# Designing a minibinder against an Aureimonas lipoprotein

The target is a CC0125/CC1285 family lipoprotein from Aureimonas.

Target sequence: MRRSILTVALCVGLVGCQTPYQEEGSSAVVGGVRAEQVGYDRYRVSALVNQNTPSSRVGDYLLLKAAQTAQSNGSRYFVREGDIQDSSQVATYSTPGMVNPNGFGGYTVTPASTSSAYQPGATVYIRLVKGSARPDGAIDSQEVLDTIGRRLLPKK

Starting binder: SLKKKIIREVRRRLKKVLPDPNSKEFKETIETFRQMLKYGLSKKLVFFLFDMALKDMKQNKDLPEAIRQIVNNLKMQLEQLKSLQ

Predicted structure:
């Protein structure tokens, strides 16, 4: 039906895109999610979003990635281990100064500038629950997908 | 009821960061999480989202405008959940 339309190309020219739910580094839009296995049943899950994205999105992305990680490994439930840790970043960039002729025989000076962007982020450790019993304190990955996922996961 | 117990705990924890329970920010935070429970989020999801909000508020406790924005972001998150109905 649709032919080779590159969704990433559609975002390249748009200043102010919010970070979509994506794997970190999978597009030109800064941010995303990542899960790293740190034990047999333990994962470190992180989320980062760009300056245009509300910080509340970080919690939603953490839960979504944790839920997908659990289900990809055959587990319905996962347990948060420890506190949610801040992993926000500050990005900086600079523009050079410019001197350009104007239309009146003089010059317009654009001074050099430096700016910073706050990129909200958080990290949490999870343990996947093996078996079908729901231990006290476990989060149901299917509930996460059915509530948060219905609104935030990319469409087909 | 179970929902009353959950909100009592949320209120207790929020007071440690927003000491005036009559402030607009305090009241709106509590009402937002009460509504999340009404719209079917489980206790564990509510506490996870609450712990995220508390982390952000603690980091910004001396910046009233940042606190206001955190509360507004929570209310937007609730509106997204309500649209599932």
């Amino acid at each position: 039906m649709r032919r080779s339309i590159l969704t990433v190309a559609l975002c390249v020219g748009l200043v102010g895109c919010q970070t979509p739910y994506q794997e970190e580094g999978s597009s030109a839009v800064v941010g995303g999610v990542r899960a790293e296995q740190v034990g047999y049943d333990r994962y470190r899950v992180s989320a980062l979003v760009n300056q245009n994205t509300p910080s509340s999105r970080v919690g939603d992305y953490l839960l979504l990635k944790a839920a997908q990680t659990a289900q990809s490994n055959g587990s319905r439930y996962f347990v948060r281990e420890g506190d949610i840790q801040d992993s926000s970043q500050v990005a900086t960039y600079s523009t050079p100064g410019m001197v350009n002729p104007n239309g009146f025989g003089g010059y317009t000076v654009t001074p050099a500038s430096t700016s910073s962007a706050y990129q909200p982020g958080a990290t949490v450790y999870i343990r996947l629950v093996k078996g079908s019993a729901r231990p006290d304190g476990a989060i149901d990955s299917q509930e996460v997908l059915d509530t948060i996922g219905r609104r935030l996961l990319p469409k087909k | 009821s179970l929902k009353k117990k959950i909100i009592r705990e949320v209120r207790r924890r929020l007071k440690k960061v927003l000491p005036d329970p009559n402030s607009k920010e305090f009241k709106e935070t509590i009402e937002t999480f009460r509504q999340m429970l009404k719209y079917g989020l489980s206790k564990k999801l509510v506490f996870f989202l609450f712990d995220m909000a508390l982390k952000d508020m603690k980091q910004n406790k001396d910046l009233p405008e940042a606190i206001r924005q955190i509360v507004n972001n929570l209310k937007m998150q609730l509106e997204q959940l309500k649209s599932l109905q």

Every structure and binding outcome here is a computed prediction, and none has been measured in the laboratory.

## 1. D56Q

Asp56, in binder helix 3, only grazes target Ser55. What happens when a longer, uncharged glutamine takes its place?

Result: Predicted affinity is lower, and the starting design remains the running best. Gln56 forms a hydrogen bond to the backbone of target Ser55, but binder Lys55 loses its packing and salt bridge with target Asp86. That loss may outweigh the new bond.

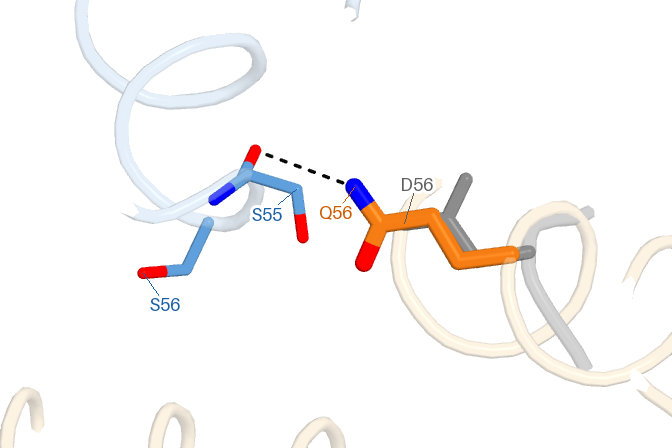
D56Q, with the old side chain in gray, the new one in orange, and target Ser55 and Ser56 in blue. Here and below, any dashes link polar atoms that lie close in one sampled model; a bond that most other predictions lack is treated as absent in the text.

## 2. K44E

Lys44, also in binder helix 3, rests against target Gly137. How does the design respond to reversing its charge?

Result: Predicted affinity is much higher, and K44E is carried forward. Glu44 forms a salt bridge with target Arg134 and lies along the target loop of Gly137, Ala138 and Ile139. A negative side chain probably suits the neighborhood of this arginine better than a positive one.

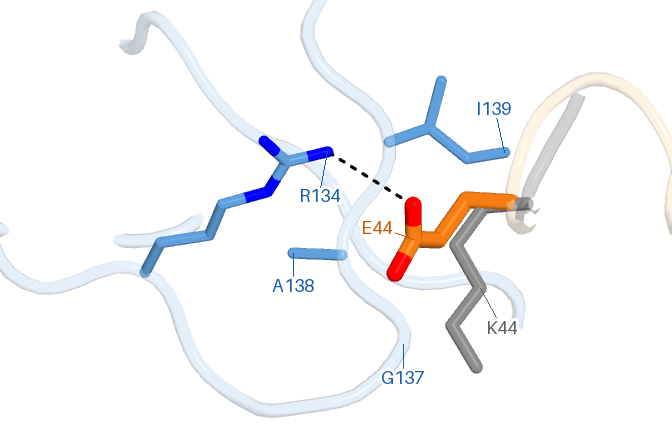
K44E beside target Arg134, Gly137, Ala138 and Ile139.

## 3. S42W

Ser42, in a binder loop, hydrogen-bonds to target Glu143 through its backbone and its side chain. What does a large aromatic tryptophan do here?

Result: The design has much lower predicted affinity than the running best and cannot be placed reliably on the target. Tryptophan lacks serine's hydroxyl, and its bulk may also keep the backbone from approaching Glu143.

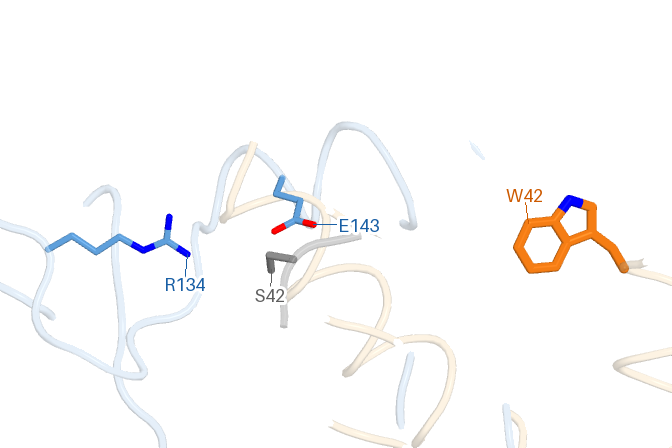
S42W laid onto the earlier design's pose, near target Arg134 and Glu143.

## 4. F48M

Phe48 in binder helix 3 sits against target Leu62, Leu63, Arg80 and Ile84. How does methionine, also hydrophobic but slimmer and more flexible, compare?

Result: Predicted affinity is higher, so F48M joins K44E in the running best. Met48 trades target Leu62 for Ile139 and keeps the other partners. Nearby, binder Met52 leaves target Val58 and Ala122 and picks up Leu62 and Leu63, while binder Lys55 loses its salt bridge to target Asp86. A flexible chain may let the helix settle more snugly on this largely hydrophobic patch.

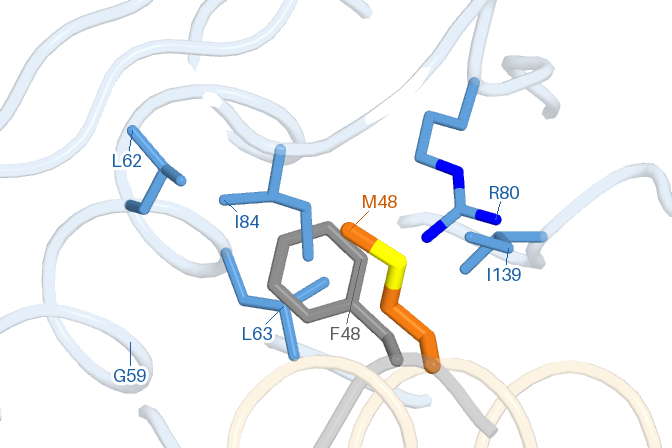
F48M among target Leu62, Leu63, Arg80, Ile84 and Ile139.

## 5. Q77L

Gln77 in binder helix 4 touches target Ile148 and Arg151, and hydrogen-bonds to the arginine. What follows from substituting a nonpolar leucine?

Result: Predicted affinity is far lower. Leu77 contacts target Thr147 and Ile148 but no longer engages Arg151, and binder Lys55 loses a hydrogen bond to the backbone of target Ile84. Hydrophobic contact seems a poor exchange for an amide that can pair with polar groups.

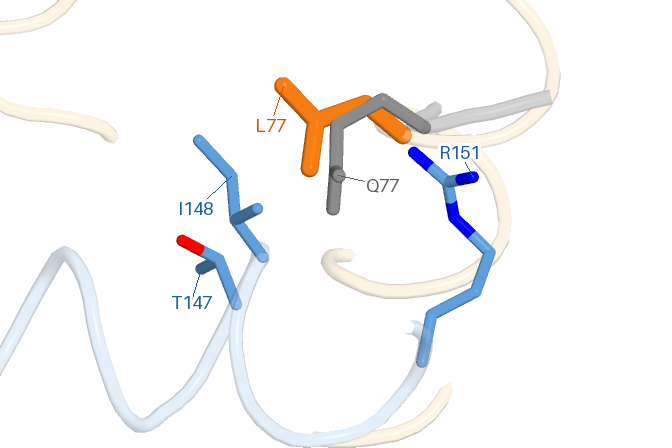
Q77L next to target Thr147, Ile148 and Arg151.

## 6. E44K

In the running best, binder Glu44 still lies along target Gly137, Ala138 and Ile139, but it now lacks the Arg134 salt bridge and sits near the target's negatively charged Asp136. What happens if lysine returns?

Result: The reversal gives much lower predicted affinity, with no dependable binding arrangement. Glutamate is favored despite the nearby like charge. Attraction to target Arg134 may still matter, although the running best's contacts do not show it.

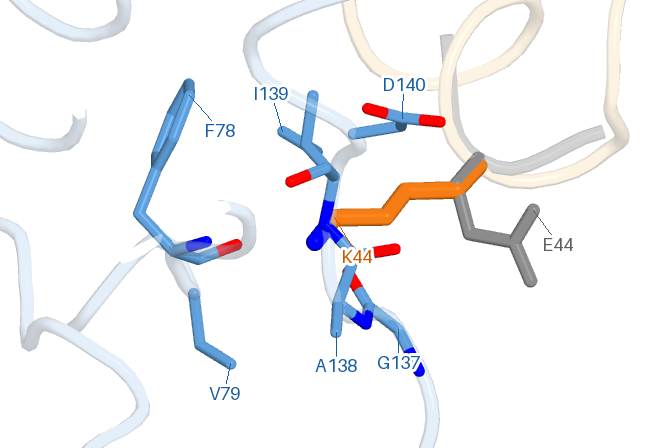
E44K laid onto the earlier design's pose, with target Phe78, Val79 and Gly137 through Asp140.

## 7. M52H

Met52 in binder helix 3 nestles among target Gly59, Leu62, Leu63 and Ile84. How does histidine's polar ring fare here?

Result: Predicted affinity is much lower. The binder adopts a different pose, in which His52 meets target Pro111. The likely reason is that burying ring nitrogens in the original nonpolar patch would strip them of water without supplying hydrogen-bond partners.

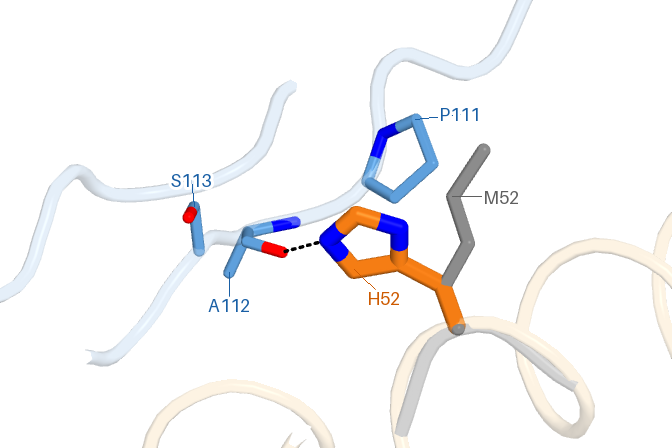
M52H with the old binder laid onto the new pose, near target Pro111, Ala112 and Ser113.

## 8. Q69L

Binder Gln69 makes only glancing contact with target Pro54 and Ser56. Does substituting leucine move predicted affinity, and if so, which way?

Result: It is far lower. Leu69 has no consistent target contact. Binder Gln77 gains a hydrogen bond to target Asp60, but binder Lys55 and Asp56 lose theirs to target Ile84 and Ser55, respectively. The effect may be indirect, since position 69's own contacts do not explain its size.

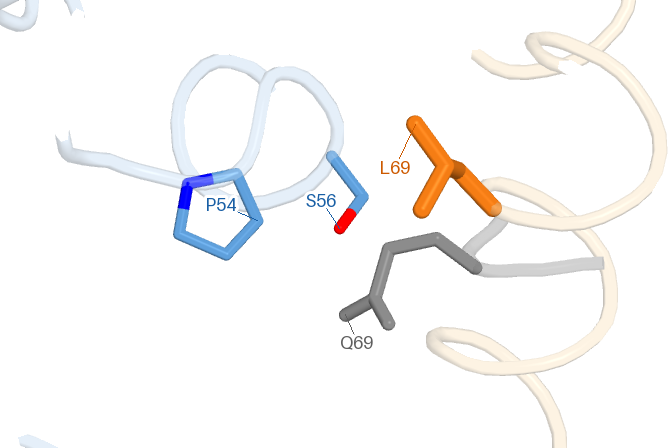
Q69L near target Pro54 and Ser56.

## 9. E44G

Binder Glu44 runs along target Gly137, Ala138 and Ile139, close to Asp136. What if glycine removes the side chain, and its charge with it?

Result: This design's predicted affinity is much lower. Gly44 only brushes the loop, and binder Lys55 and Asp56 lose hydrogen bonds to the target. Together with the lysine result, this suggests that glutamate contributes more than the absence of a positive charge. Glycine may also loosen helix 3.

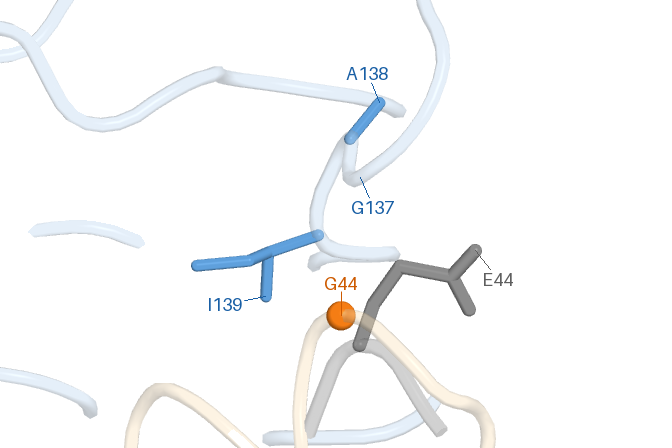
E44G beside target Gly137, Ala138 and Ile139.

## 10. L41Y

Leu41, in a binder loop, leans on target Glu143. What comes of giving it tyrosine's ring and hydroxyl?

Result: Predicted affinity falls far below that of the running best. Tyr41 contacts target Thr147 instead, binder Leu45 loses target Val144, and binder Lys55 and Asp56 lose hydrogen bonds. The ring may nudge the adjoining helix out of position.

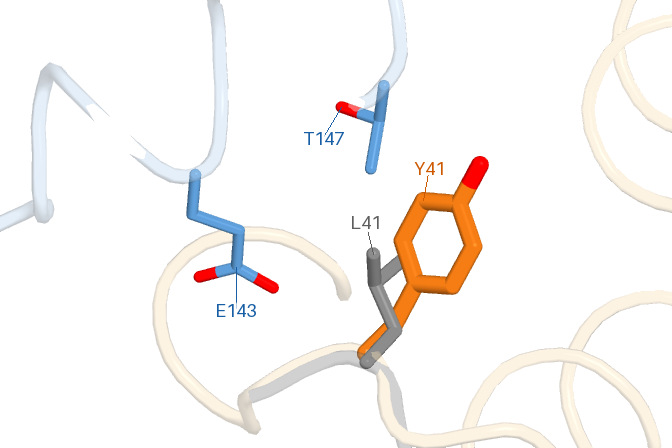
L41Y with target Glu143 and Thr147.

## 11. N73Y

Asn73 in binder helix 4 touches target Ser56 and hydrogen-bonds to target Asp60. How does tyrosine, a larger hydrogen-bond donor, compare?

Result: Predicted affinity is lower. Tyr73 keeps those interactions and adds packing against Asp60. Among other shifts, however, binder Leu41 leaves target Glu143 and binder Lys55 loses its bond to target Ile84. Making room for the ring may cost more elsewhere than it gains locally.

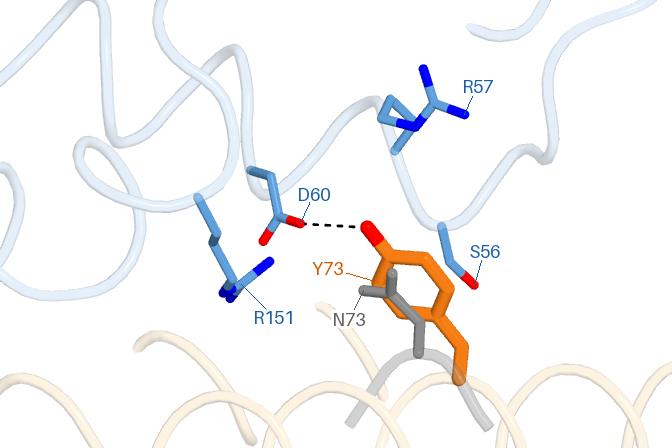
N73Y among target Ser56, Arg57, Asp60 and Arg151.

## 12. M48V

Binder Met48 reaches target Leu63, Arg80, Ile84 and Ile139. What does a shorter, branched valine do in its place?

Result: Valine gives much lower predicted affinity. It retains target Leu63 and Ile139 but not Arg80 or Ile84, and binder Leu45 loses contact with Leu63. Read alongside phenylalanine, this suggests that the position needs reach as well as flexibility.

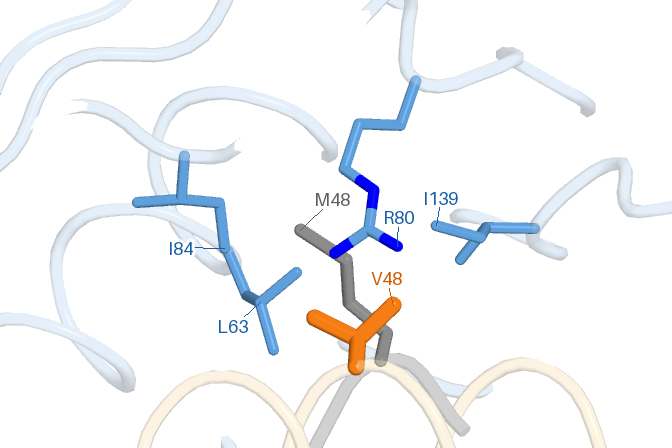
M48V with target Leu63, Arg80, Ile84 and Ile139.

## 13. Q69F

Binder Gln69 skims target Pro54 and Ser56. What happens with phenylalanine, whose ring offers a broad nonpolar face?

Result: Predicted affinity is far lower, and no trustworthy pose emerges. Both hydrophobic substitutions here fare poorly, which hints that this lightly engaged position prefers a polar residue. The contacts leave the reason open.

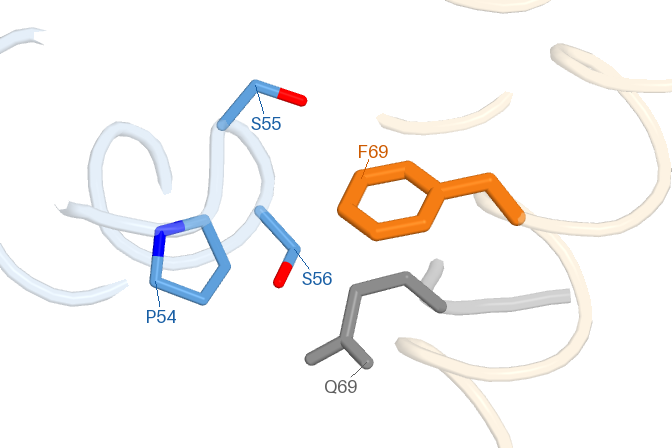
Q69F near target Pro54, Ser55 and Ser56.

## 14. L41F

Binder Leu41 contacts target Glu143. How does phenylalanine, aromatic like tyrosine but without the hydroxyl, behave here?

Result: Again predicted affinity is much lower. Like tyrosine, Phe41 moves to target Thr147, while binder Leu45 loses target Val144 and binder Asp56 loses its bond to target Ser55. The shared pattern points to ring bulk as the probable cause.

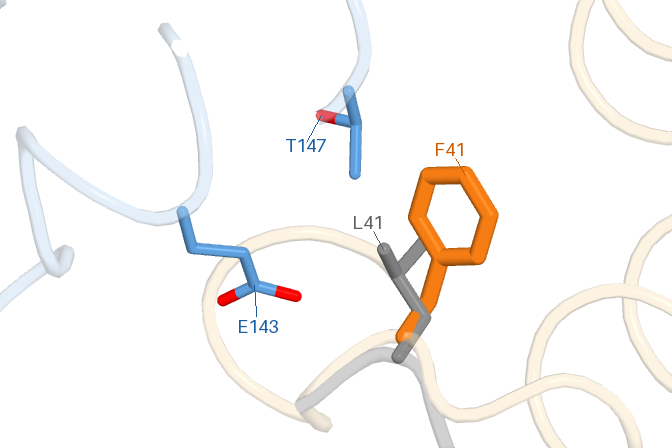
L41F beside target Glu143 and Thr147.

## 15. L45K

Leu45 in binder helix 3 fits against target Leu63, Glu143 and Val144. What does a positive lysine do among these nonpolar and acidic neighbors?

Result: The substitution leaves predicted affinity far lower and the binder's placement uncertain. Any attraction to Glu143 is probably outweighed by the cost of pressing a charge against Leu63 and Val144.

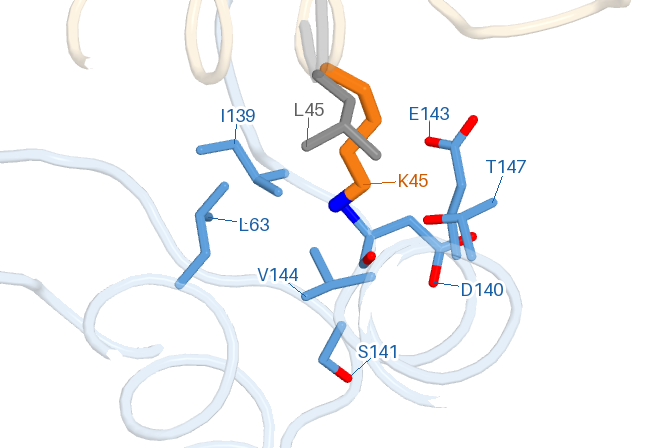
L45K laid onto the earlier design's pose, with target residues including Leu63, Ile139, Glu143 and Val144.

## 16. M52F

Binder Met52 contacts target Gly59, Leu62, Leu63 and Ile84. What changes if it stays hydrophobic but becomes a stiffer phenylalanine?

Result: Predicted affinity is lower, though by less than with histidine. Phe52 keeps the same partners, while other contacts rearrange: binder Lys55, for example, regains its salt bridge to target Asp86 but loses its bond to target Ile84. Nonpolar character appears to preserve the pose, with methionine perhaps adapting better to the patch.

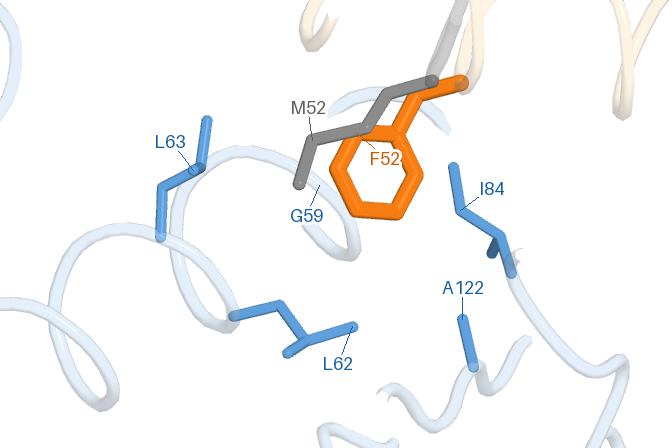
M52F among target Gly59, Leu62, Leu63, Ile84 and Ala122.

## 17. S42T

Binder Ser42 holds target Glu143 through backbone and side-chain hydrogen bonds. What is the effect of threonine, which keeps a hydroxyl and adds a methyl group?

Result: Predicted affinity is much lower. Thr42 preserves the bonds and adds packing against Glu143, but binder Leu41 loses that residue and binder Leu45 loses target Leu63 and Val144. As tryptophan also suggests, there seems to be little room here for extra bulk.

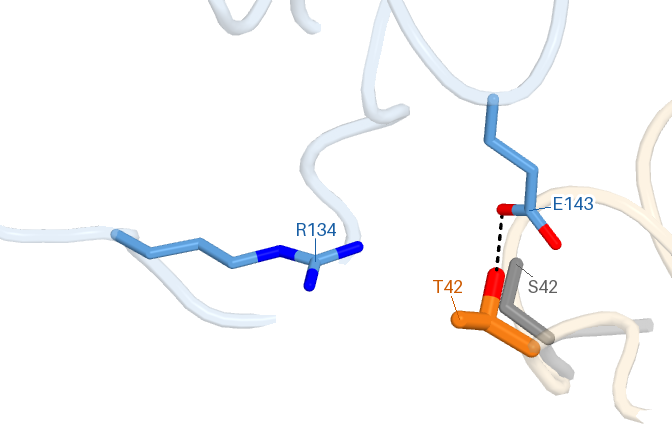
S42T next to target Arg134 and Glu143.

## 18. D56P

In the running best, binder Asp56 touches and hydrogen-bonds to target Ser55, and also bonds to the backbone of target Ser56. How does the design respond to a rigid proline?

Result: With predicted affinity far lower, the running best stands. Pro56 scarcely reaches Ser55 and makes none of those bonds, while binder Leu45 and Asn73 lose packing contacts. Proline also lacks a backbone amide hydrogen, so it may distort helix 3.

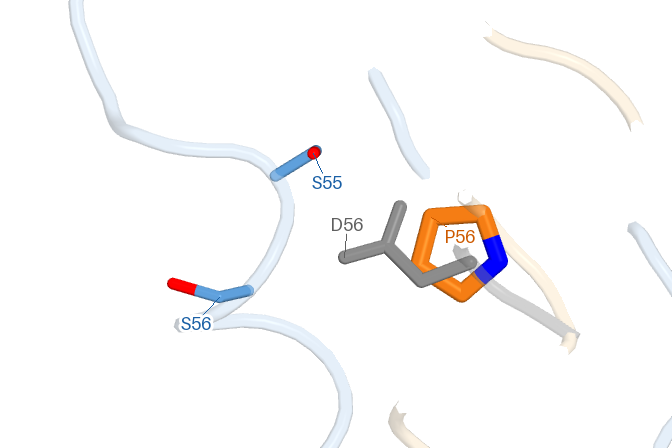
D56P beside target Ser55 and Ser56.

## The final design and what the target wants

The best design overall carries K44E and F48M, and its predicted affinity is much higher than that of the starting binder. Its interface is modelled with confidence.

Final binder: SLKKKIIREVRRRLKKVLPDPNSKEFKETIETFRQMLKYGLSKELVFMLFDMALKDMKQNKDLPEAIRQIVNNLKMQLEQLKSLQ

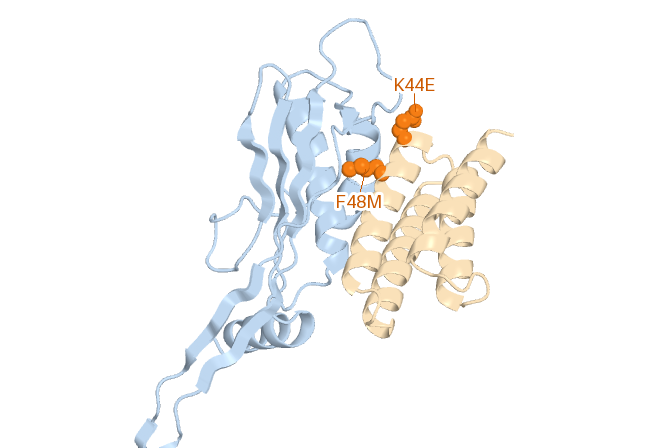
The whole final complex, with the target in pale blue, the binder in pale orange, and the K44E and F48M side chains as orange spheres.

The predictions favor a hydrophobic face on binder helix 3, where Leu45, Met48, Leu49 and Met52 cover the target patch around Leu62, Leu63 and Ile84. At binder positions 48 and 52, long, flexible methionine does better than phenylalanine. Beside this face, the predictions favor glutamate at binder position 44, along the target's Gly137 to Ile139 loop, with a small serine at 42 and leucine at 41 against target Glu143.

Around that core, the favored side chains are polar: binder Asp56 bonds to target Ser55 and Ser56, binder Asn73 to target Asp60, and binder Gln77 to target Arg151. Binder Asp51 also forms a salt bridge with target Arg80, although, like Leu49, it is untested by substitution.

On the binder, the predictions argue against aromatic rings at 41 or 73, extra bulk at 42, lysine or glycine at 44, lysine at 45, short valine at 48, polar histidine at 52, glutamine or proline at 56, and hydrophobic replacements at 69 or 77. They favor preserving the interface as a whole, because a contact gained at one position often comes with losses at others.